# A helical minibinder against RecX

The starting design was a 68-residue minibinder with three helices, set against the regulatory protein RecX from a Bacteroidota bacterium. All structures here were models, and each effect on binding was computed from a modelled interface rather than measured.

Target sequence: MMPEPENSNREHTRDETGDAWLLEKLPLEITRTETQKKRSDRLSLFHKEQFLAGVSTTIADRLALHAGSILTQGLLRKIRQEEDREKAFASGYSLIAIRDHSEQEFIQKLKRRGFSDEIVQSCRRSFADKDLLNDERFAVQFAQSKFSVNGWGPSKILSALRRKGISEAIARKALEDTFQEDDATESCIQLIQKREAHFRREVDPIKRKQKVFRFLHSKGYTMDVIHASSKEIEWLC

Starting binder sequence: MPRRRKRTRAELRANLKRLVEKRLEIAKEYEKHGSPSKARKFFKRAREILDALEGDNFEELIERLFDW

Backbone model:
Amino acid sequence: MMPEPENSNREHTRDETGDAWLLEKLPLEITRTETQKKRSDRLSLFHKEQFLAGVSTTIADRLALHAGSILTQGLLRKIRQEEDREKAFASGYSLIAIRDHSEQEFIQKLKRRGFSDEIVQSCRRSFADKDLLNDERFAVQFAQSKFSVNGWGPSKILSALRRKGISEAIARKALEDTFQEDDATESCIQLIQKREAHFRREVDPIKRKQKVFRFLHSKGYTMDVIHASSKEIEWLC
Amino acid sequence: MPRRRKRTRAELRANLKRLVEKRLEIAKEYEKHGSPSKARKFFKRAREILDALEGDNFEELIERLFDW
């Protein structure tokens, strides 16, 4: 049972939802509505002196709820379903506020927050339609950042994008946009030179070259690019 | 020693500026519809990104802000 939120002296039992008590009493006439003083986006519904429920003002307007309306079990369920949809959209905007997301990452995060599959997919579709989700844009930003900051090569970036749910076609296009001409070879040269003192501690030239190759391969560069890069480094010849 | 090619760095910077504009667009919609606390969240993030773009090491700052 969910009595009035404040000043209630009524004893109530709470199962999983706050509405179980109210559903048993419905239908009831809504005799008064009151905008909440601290929450202008919330409307309190009353039957005479009894508080029934708080609802979104936006949803109340959309459903034409007013004094004189009859609150039925079906109407209350519809109100709560629409409120869950509003919460999912607000949660989605909160995620997008931080950074772009892949569609898969967005879906997974909303599911972890407890929204139903139906609501999550509705939110995903709406955000995609508004260009708030765009896997192509996400993939380019991710690839450019990982290459620019972490020195990741194409293979490592491709694998990471695929784990985030980016299609192979989109991921490869992002790599083409990120790695042009000699970008990968030049990056490998810079990575080797940055770690020169480390690699040169290995005195055996064969073992030294093997260490460089393992390092660059772990960064996601291909053997052809690694070989080409190593030829430009005097202390590796 | 340069950490990044000039072209890729410029492209990343341009993409992040477009992201800022999208954030501001969303913030203005929240203000218009009476949700100023939500609007402030988007304004704050846009400011953080812009501040990072002004820094000499914006790439590392952006990686930290985004926590990919």

The binder's first helix lay across the target. Near its beginning, R7 formed a salt bridge with target D183, while T8, L12 and N15 gathered around target Q144. Farther along, binder R23 hydrogen-bonded to the target backbone around A97, and binder I26 and Y30 rested against target Y93. The second helix added contacts in the same region, and the third reached target S145, K146, S148 and V149. In the binder's tail, W68 nestled among target R99, F138, Q141, F142, S145 and K146.

Each mutant was made from the best design so far and compared with it.

## Helix 1, from target S148 to L132

The first mutant combined E11N and E25Q, and it was predicted to strengthen binding. Both mutations replaced an acid on helix 1 with a neutral amide. Binder E11 had only grazed target Q144 and D177, whereas N11 settled against Q144. Binder E25 had lacked a stable partner, but Q25 hydrogen-bonded to the backbone of target K130 and leaned on L132. An amide can donate a hydrogen bond to a backbone carbonyl, which a charged carboxylate cannot.

The whole binder also moved, gaining a salt bridge from its K22 to target D100 and losing the hydrogen bond from its N15 to target Q144, among other changes. Neither mutation could be credited alone, and both were carried forward.

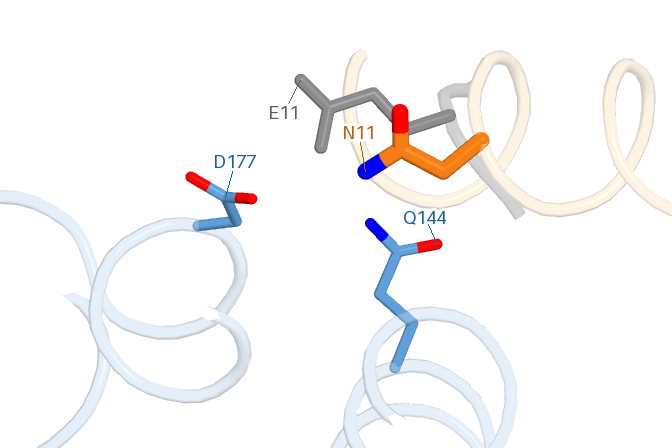
E11N near target Q144 and D177, with the old side chain in gray, the new one in orange and target residues in blue. The close-ups each come from a single predicted structure, whose polar contacts are dashed; the text goes by what most predictions agree on, which may be fewer bonds.

With L12H, the modelled interaction got stronger. In the repositioned binder, L12 had no lasting contact with the target, while histidine formed a hydrogen bond to target S148. Binder R4 also came to rest against target S187. The imidazole ring may simply have reached this surface better than the branched leucine did. H12 joined the best design so far.

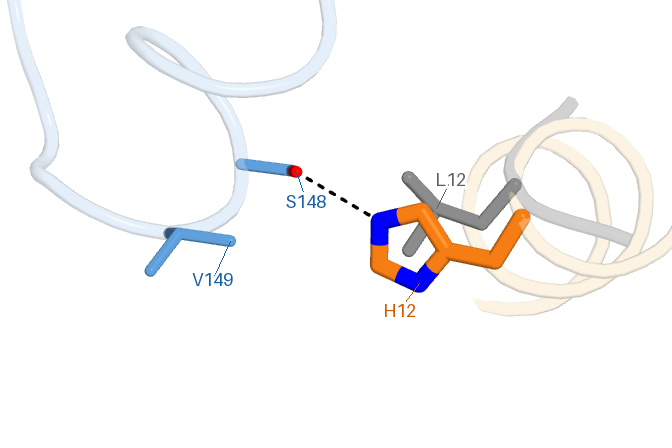
L12H on the binder, beside target S148 and V149.

## The loops at either end of the binder

Pairing R4E with F66L was predicted to weaken binding. Binder R4 had stretched along target F147, D183 and S187 and hydrogen-bonded to Q190, but glutamate only skimmed F147 and Q190. A negative charge might be unwelcome so near target D183. At the other end, binder F66 had made a backbone hydrogen bond to target S145, which gave way to a contact between L66 and target V149.

The contacts from binder N11 to target Q144 and from binder H12 to target S148 disappeared too. Either mutation could have caused the loss, and neither was kept.

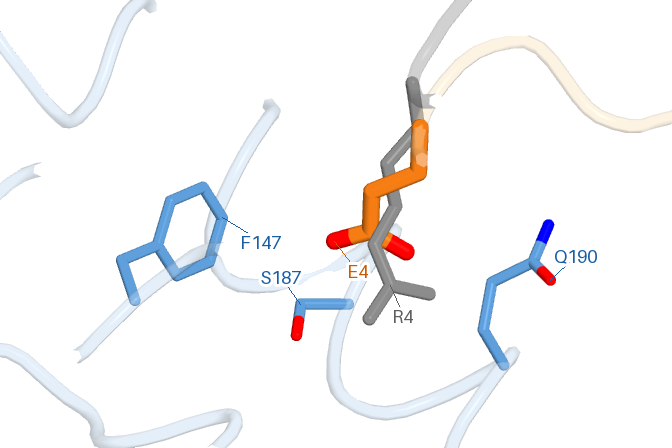
R4E with target F147, S187 and Q190, the old binder overlaid on the new pose.

W68L weakened the modelled interaction. Tryptophan had filled a site lined by target R99, F138, Q141, F142, S145 and K146, and had hydrogen-bonded to S145. Leucine retained only a glancing contact with K146. A broad aromatic ring can lie against phenylalanines and the flat end of an arginine, and leucine probably offered too little surface of that shape. W68 stayed.

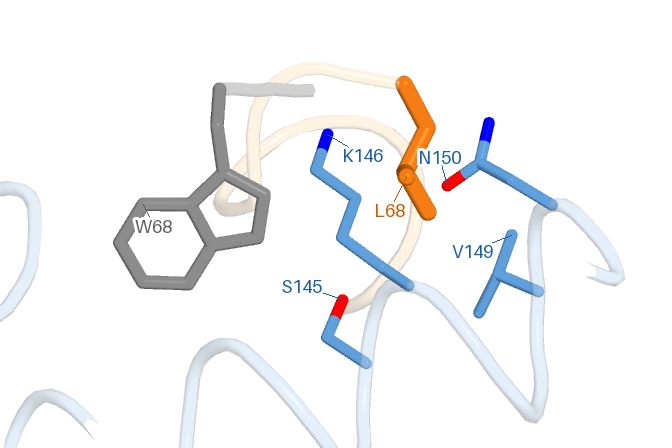
W68L with target S145, K146, V149 and N150, the old binder superimposed on the new pose.

## Helix 1 along target Q141 to S148 and I96 to R99

N15T left predicted binding about the same. Binder N15 had lain against target Q141 and hydrogen-bonded to it, while threonine hardly reached it. That bond was apparently worth little, as can happen when water is able to satisfy the same polar groups. The best design so far kept N15.

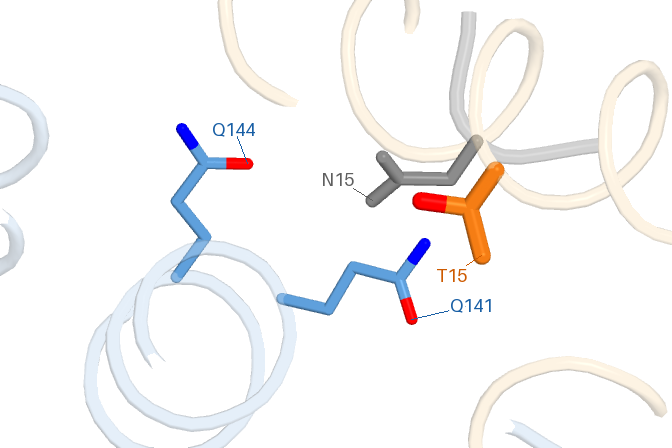
N15T on the binder, near target Q141 and Q144.

N11P was predicted to weaken binding greatly. The contact that binder N11 had made with target Q144 vanished, and the damage extended toward the N-terminus. Binder R4 lost its hold on target S187 and Q190, and binder R7 lost its salt bridge to target D183. Proline lacks the backbone NH that a helix needs for its internal hydrogen bonds, so it probably distorted the segment carrying those arginines. The mutant was discarded.

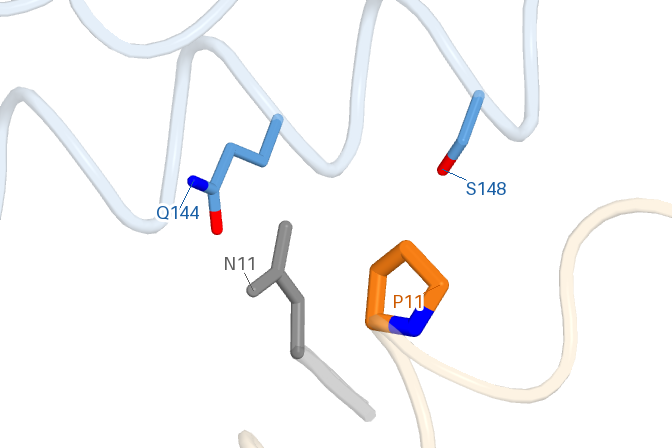
N11P on the binder, with target Q144 and S148.

For L19F, the modelled interaction became much weaker. Binder L19 had sat in loose contact with target I96, A97 and I98, and phenylalanine merely added an equally faint contact with R99. Elsewhere, binder K22 came away from target I96, binder Y30 from target Y93, and binder R4 from target S187. Losses so widely spread suggested that the larger ring had nudged the helix out of place, although the local contacts alone did not explain the drop. L19 was retained.

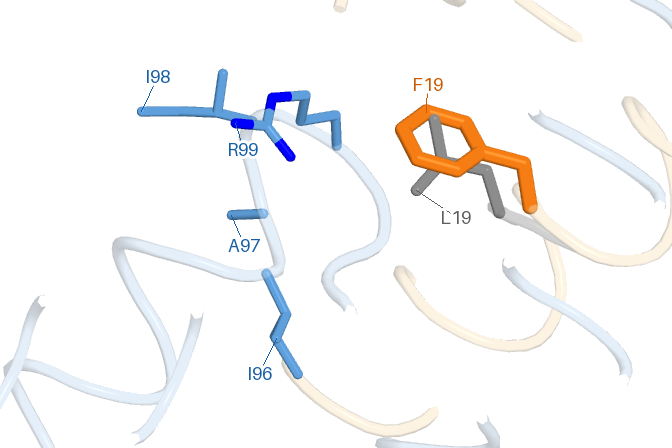
L19F opposite target I96, A97, I98 and R99.

H12F made essentially no difference to predicted binding. The hydrogen bond from binder H12 to target S148 was replaced by contacts between the phenyl ring and target S145 and V149. That bond was therefore dispensable when another contact took its place. Since histidine had outperformed leucine and phenylalanine matched histidine, a flat ring that reached the target may have been the useful feature. H12 remained.

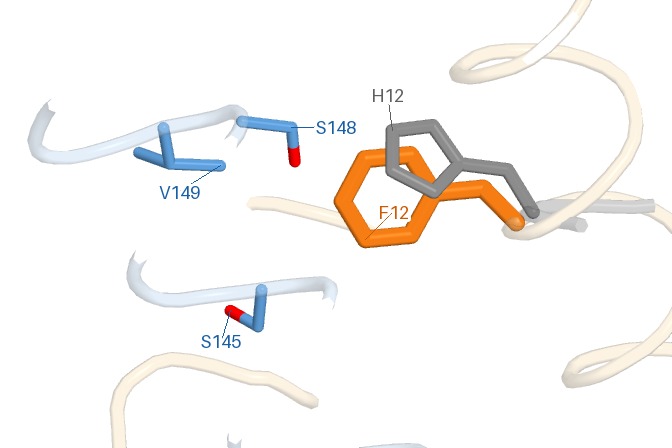
H12F alongside target S145, S148 and V149.

The mutation T8E was predicted to strengthen binding. Both threonine and glutamate rested against target S148, so the contacts did not explain the gain. Glutamate generally suits the first turn of a helix, where its charge complements the helix dipole, and that may have helped. E8 was carried forward.

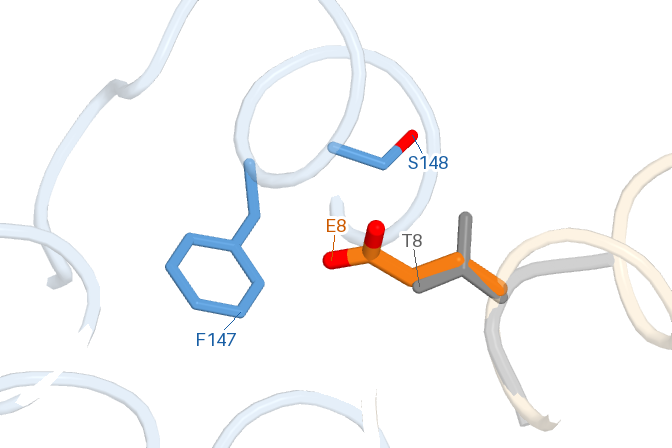
T8E on the binder, next to target F147 and S148.

Restoring two starting residues together, with E8T and N11E, made the modelled interaction weaker. Binder T8 only brushed target S148, where E8 had made firm contact, while E11 met target Q144 just as N11 had. The result agreed with the earlier preference for glutamate at position 8, but it could not show whether N11E carried a cost of its own. The best design so far kept E8 and N11.

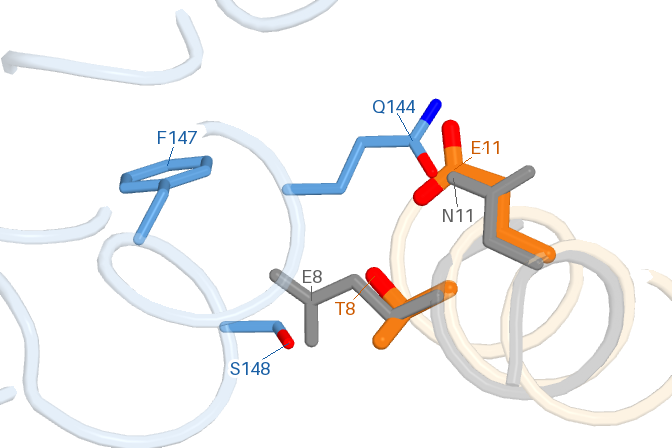
E8T and N11E with target Q144, F147 and S148.

## The binder's termini and its contacts around target I96 to D100

Together, L65T and W68F were predicted to strengthen binding. Position 65, on helix 3, stayed at the fringe of target I98 and R99 with either side chain. At position 68, phenylalanine preserved tryptophan's contacts with target R99, F138, Q141, F142 and S145, while giving up the hydrogen bond to S145 and side-chain contact with D100 and K146. Binder N15 regained its hydrogen bond to target Q144.

Set beside W68L, this suggested that the site needed an aromatic ring but could do without the indole NH. The gain itself belonged to the pair, and both mutations were kept.

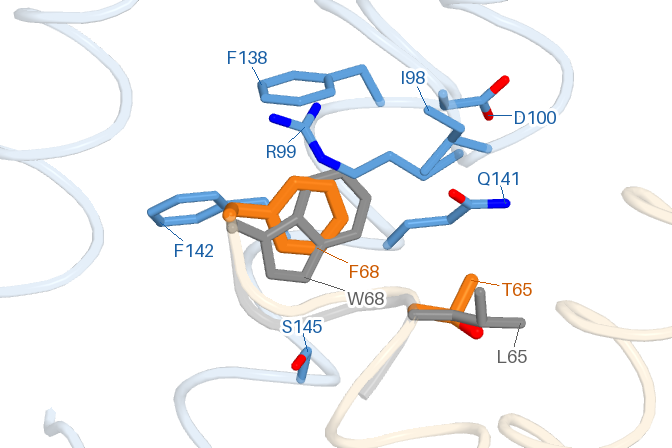
W68F and L65T with target I98, R99, D100, F138, Q141, F142 and S145.

The mutant carrying M1N and R45Y left the modelled interaction about as strong as before. Binder M1 had lain against target E186 and Q190, which asparagine touched only lightly. On helix 2, R45 had been in marginal contact with target A97 and I98, and tyrosine found no consistent partner. Both positions seemed peripheral, and neither mutation was adopted.

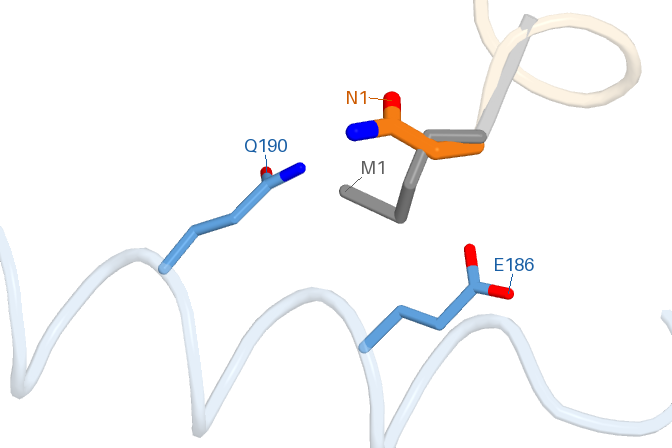
M1N on the binder, near target E186 and Q190.

With R4L, K22T and E63A combined, the modelled interaction got stronger. Binder L4 gave up arginine's contacts with target F147, D183, S187 and Q190, and just grazed S148. Binder A63 largely withdrew from target V149. Binder K22 had formed a salt bridge with target D100, hydrogen-bonded to the backbone of I96 and touched L132, but it had also put a positive charge near target R137. T22 simply sat against I96.

Meanwhile, binder R5 gained a salt bridge to target E186, and binder R7 gained hydrogen bonds to the backbone of target D177 and T178. Relief of charge repulsion and a better seated N-terminus were both plausible explanations, though no mutation was isolated. All three were carried forward.

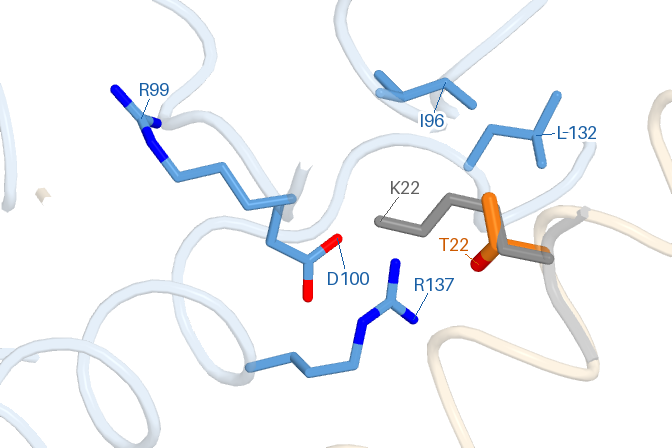
K22T among target I96, R99, D100, L132 and R137.

## Helix 1 facing target Q144, D131 and R137

N11D with R18H produced no appreciable change in predicted binding. Binder D11 kept the contact with target Q144. Binder R18 had formed a salt bridge with target D131 while lying against the like-charged R137, and histidine traded that arrangement for a hydrogen bond to R137. Binder L4 moved closer to target S148, but binder R7 lost its bonds to the backbone of target D177 and T178. Gains and losses may have cancelled, and the mutant was set aside.

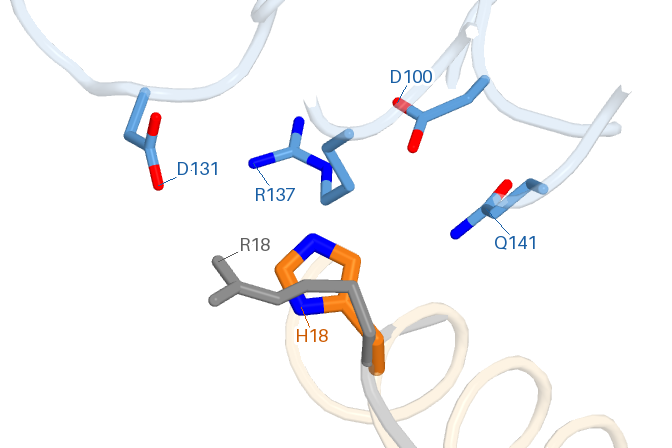
R18H with target D100, D131, R137 and Q141.

When N11D was paired with T22N, the modelled interaction was again about unchanged. Binder D11 still met target Q144. Binder N22 kept threonine's contact with target I96, reached L132 and hydrogen-bonded to D100. Binder L19 and E29 gained contacts with target A97 and K130, respectively, while binder R7 lost its bond to the backbone of target T178. The added contacts brought no net predicted benefit, so N11 and T22 stayed.

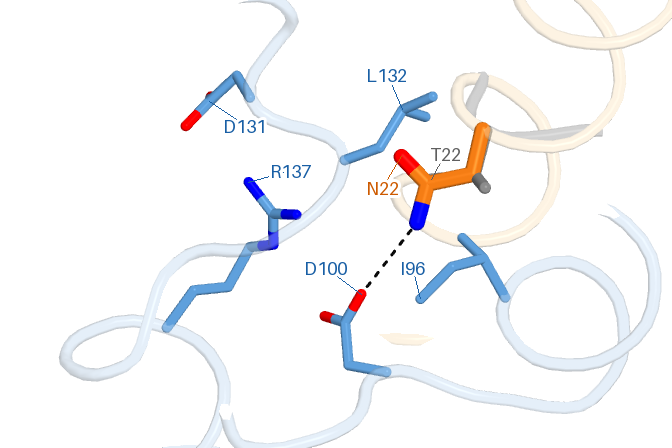
T22N with target I96, D100, D131, L132 and R137.

## The interface as a whole

The best design overall was the mutant that introduced R4L, K22T and E63A, on top of T8E, E11N, L12H, E25Q, L65T and W68F. It was predicted to bind far more strongly than the starting design, and its interface was modelled with confidence.

Final binder sequence: MPRLRKRERANHRANLKRLVETRLQIAKEYEKHGSPSKARKFFKRAREILDALEGDNFEELIARTFDF

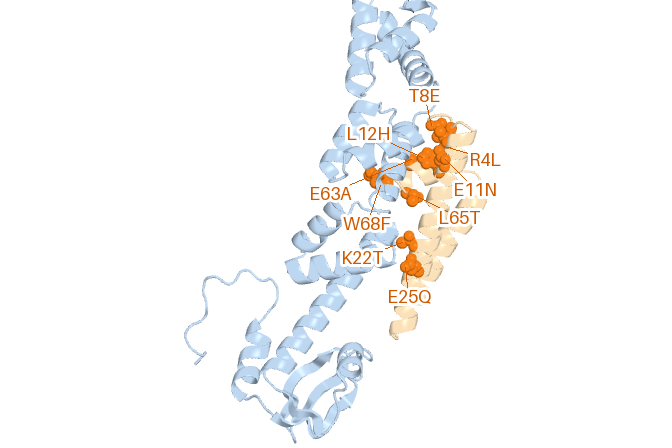
The final complex, with the target in pale blue, the binder in pale orange and side chains that differ from the start as orange spheres.

The predictions favored an intact first helix spanning the target's surface. At its beginning, binder R5 and R7 supplied positive charges for target E186 and D183. Against target Q144 and S148, the preferred arrangement was glutamate at binder position 8, a small polar residue such as asparagine or aspartate at 11, and a histidine or phenylalanine ring at 12. Farther along, the favored design had leucine at 19 against target I98, a small neutral side chain at 22 against target I96, and an amide at 25 for the backbone of target K130. Binder R23 bonded to the backbone of target A97, and I26 and Y30 covered target Y93, although these positions were never varied.

In the tail, the predictions favored an aromatic residue at binder position 68, lodged among target R99, F138 and F142. They argued against leucine there, and most strongly against proline at 11 and the bulk of phenylalanine at 19. The combination of glutamate at 4 and leucine at 66 was also disfavored.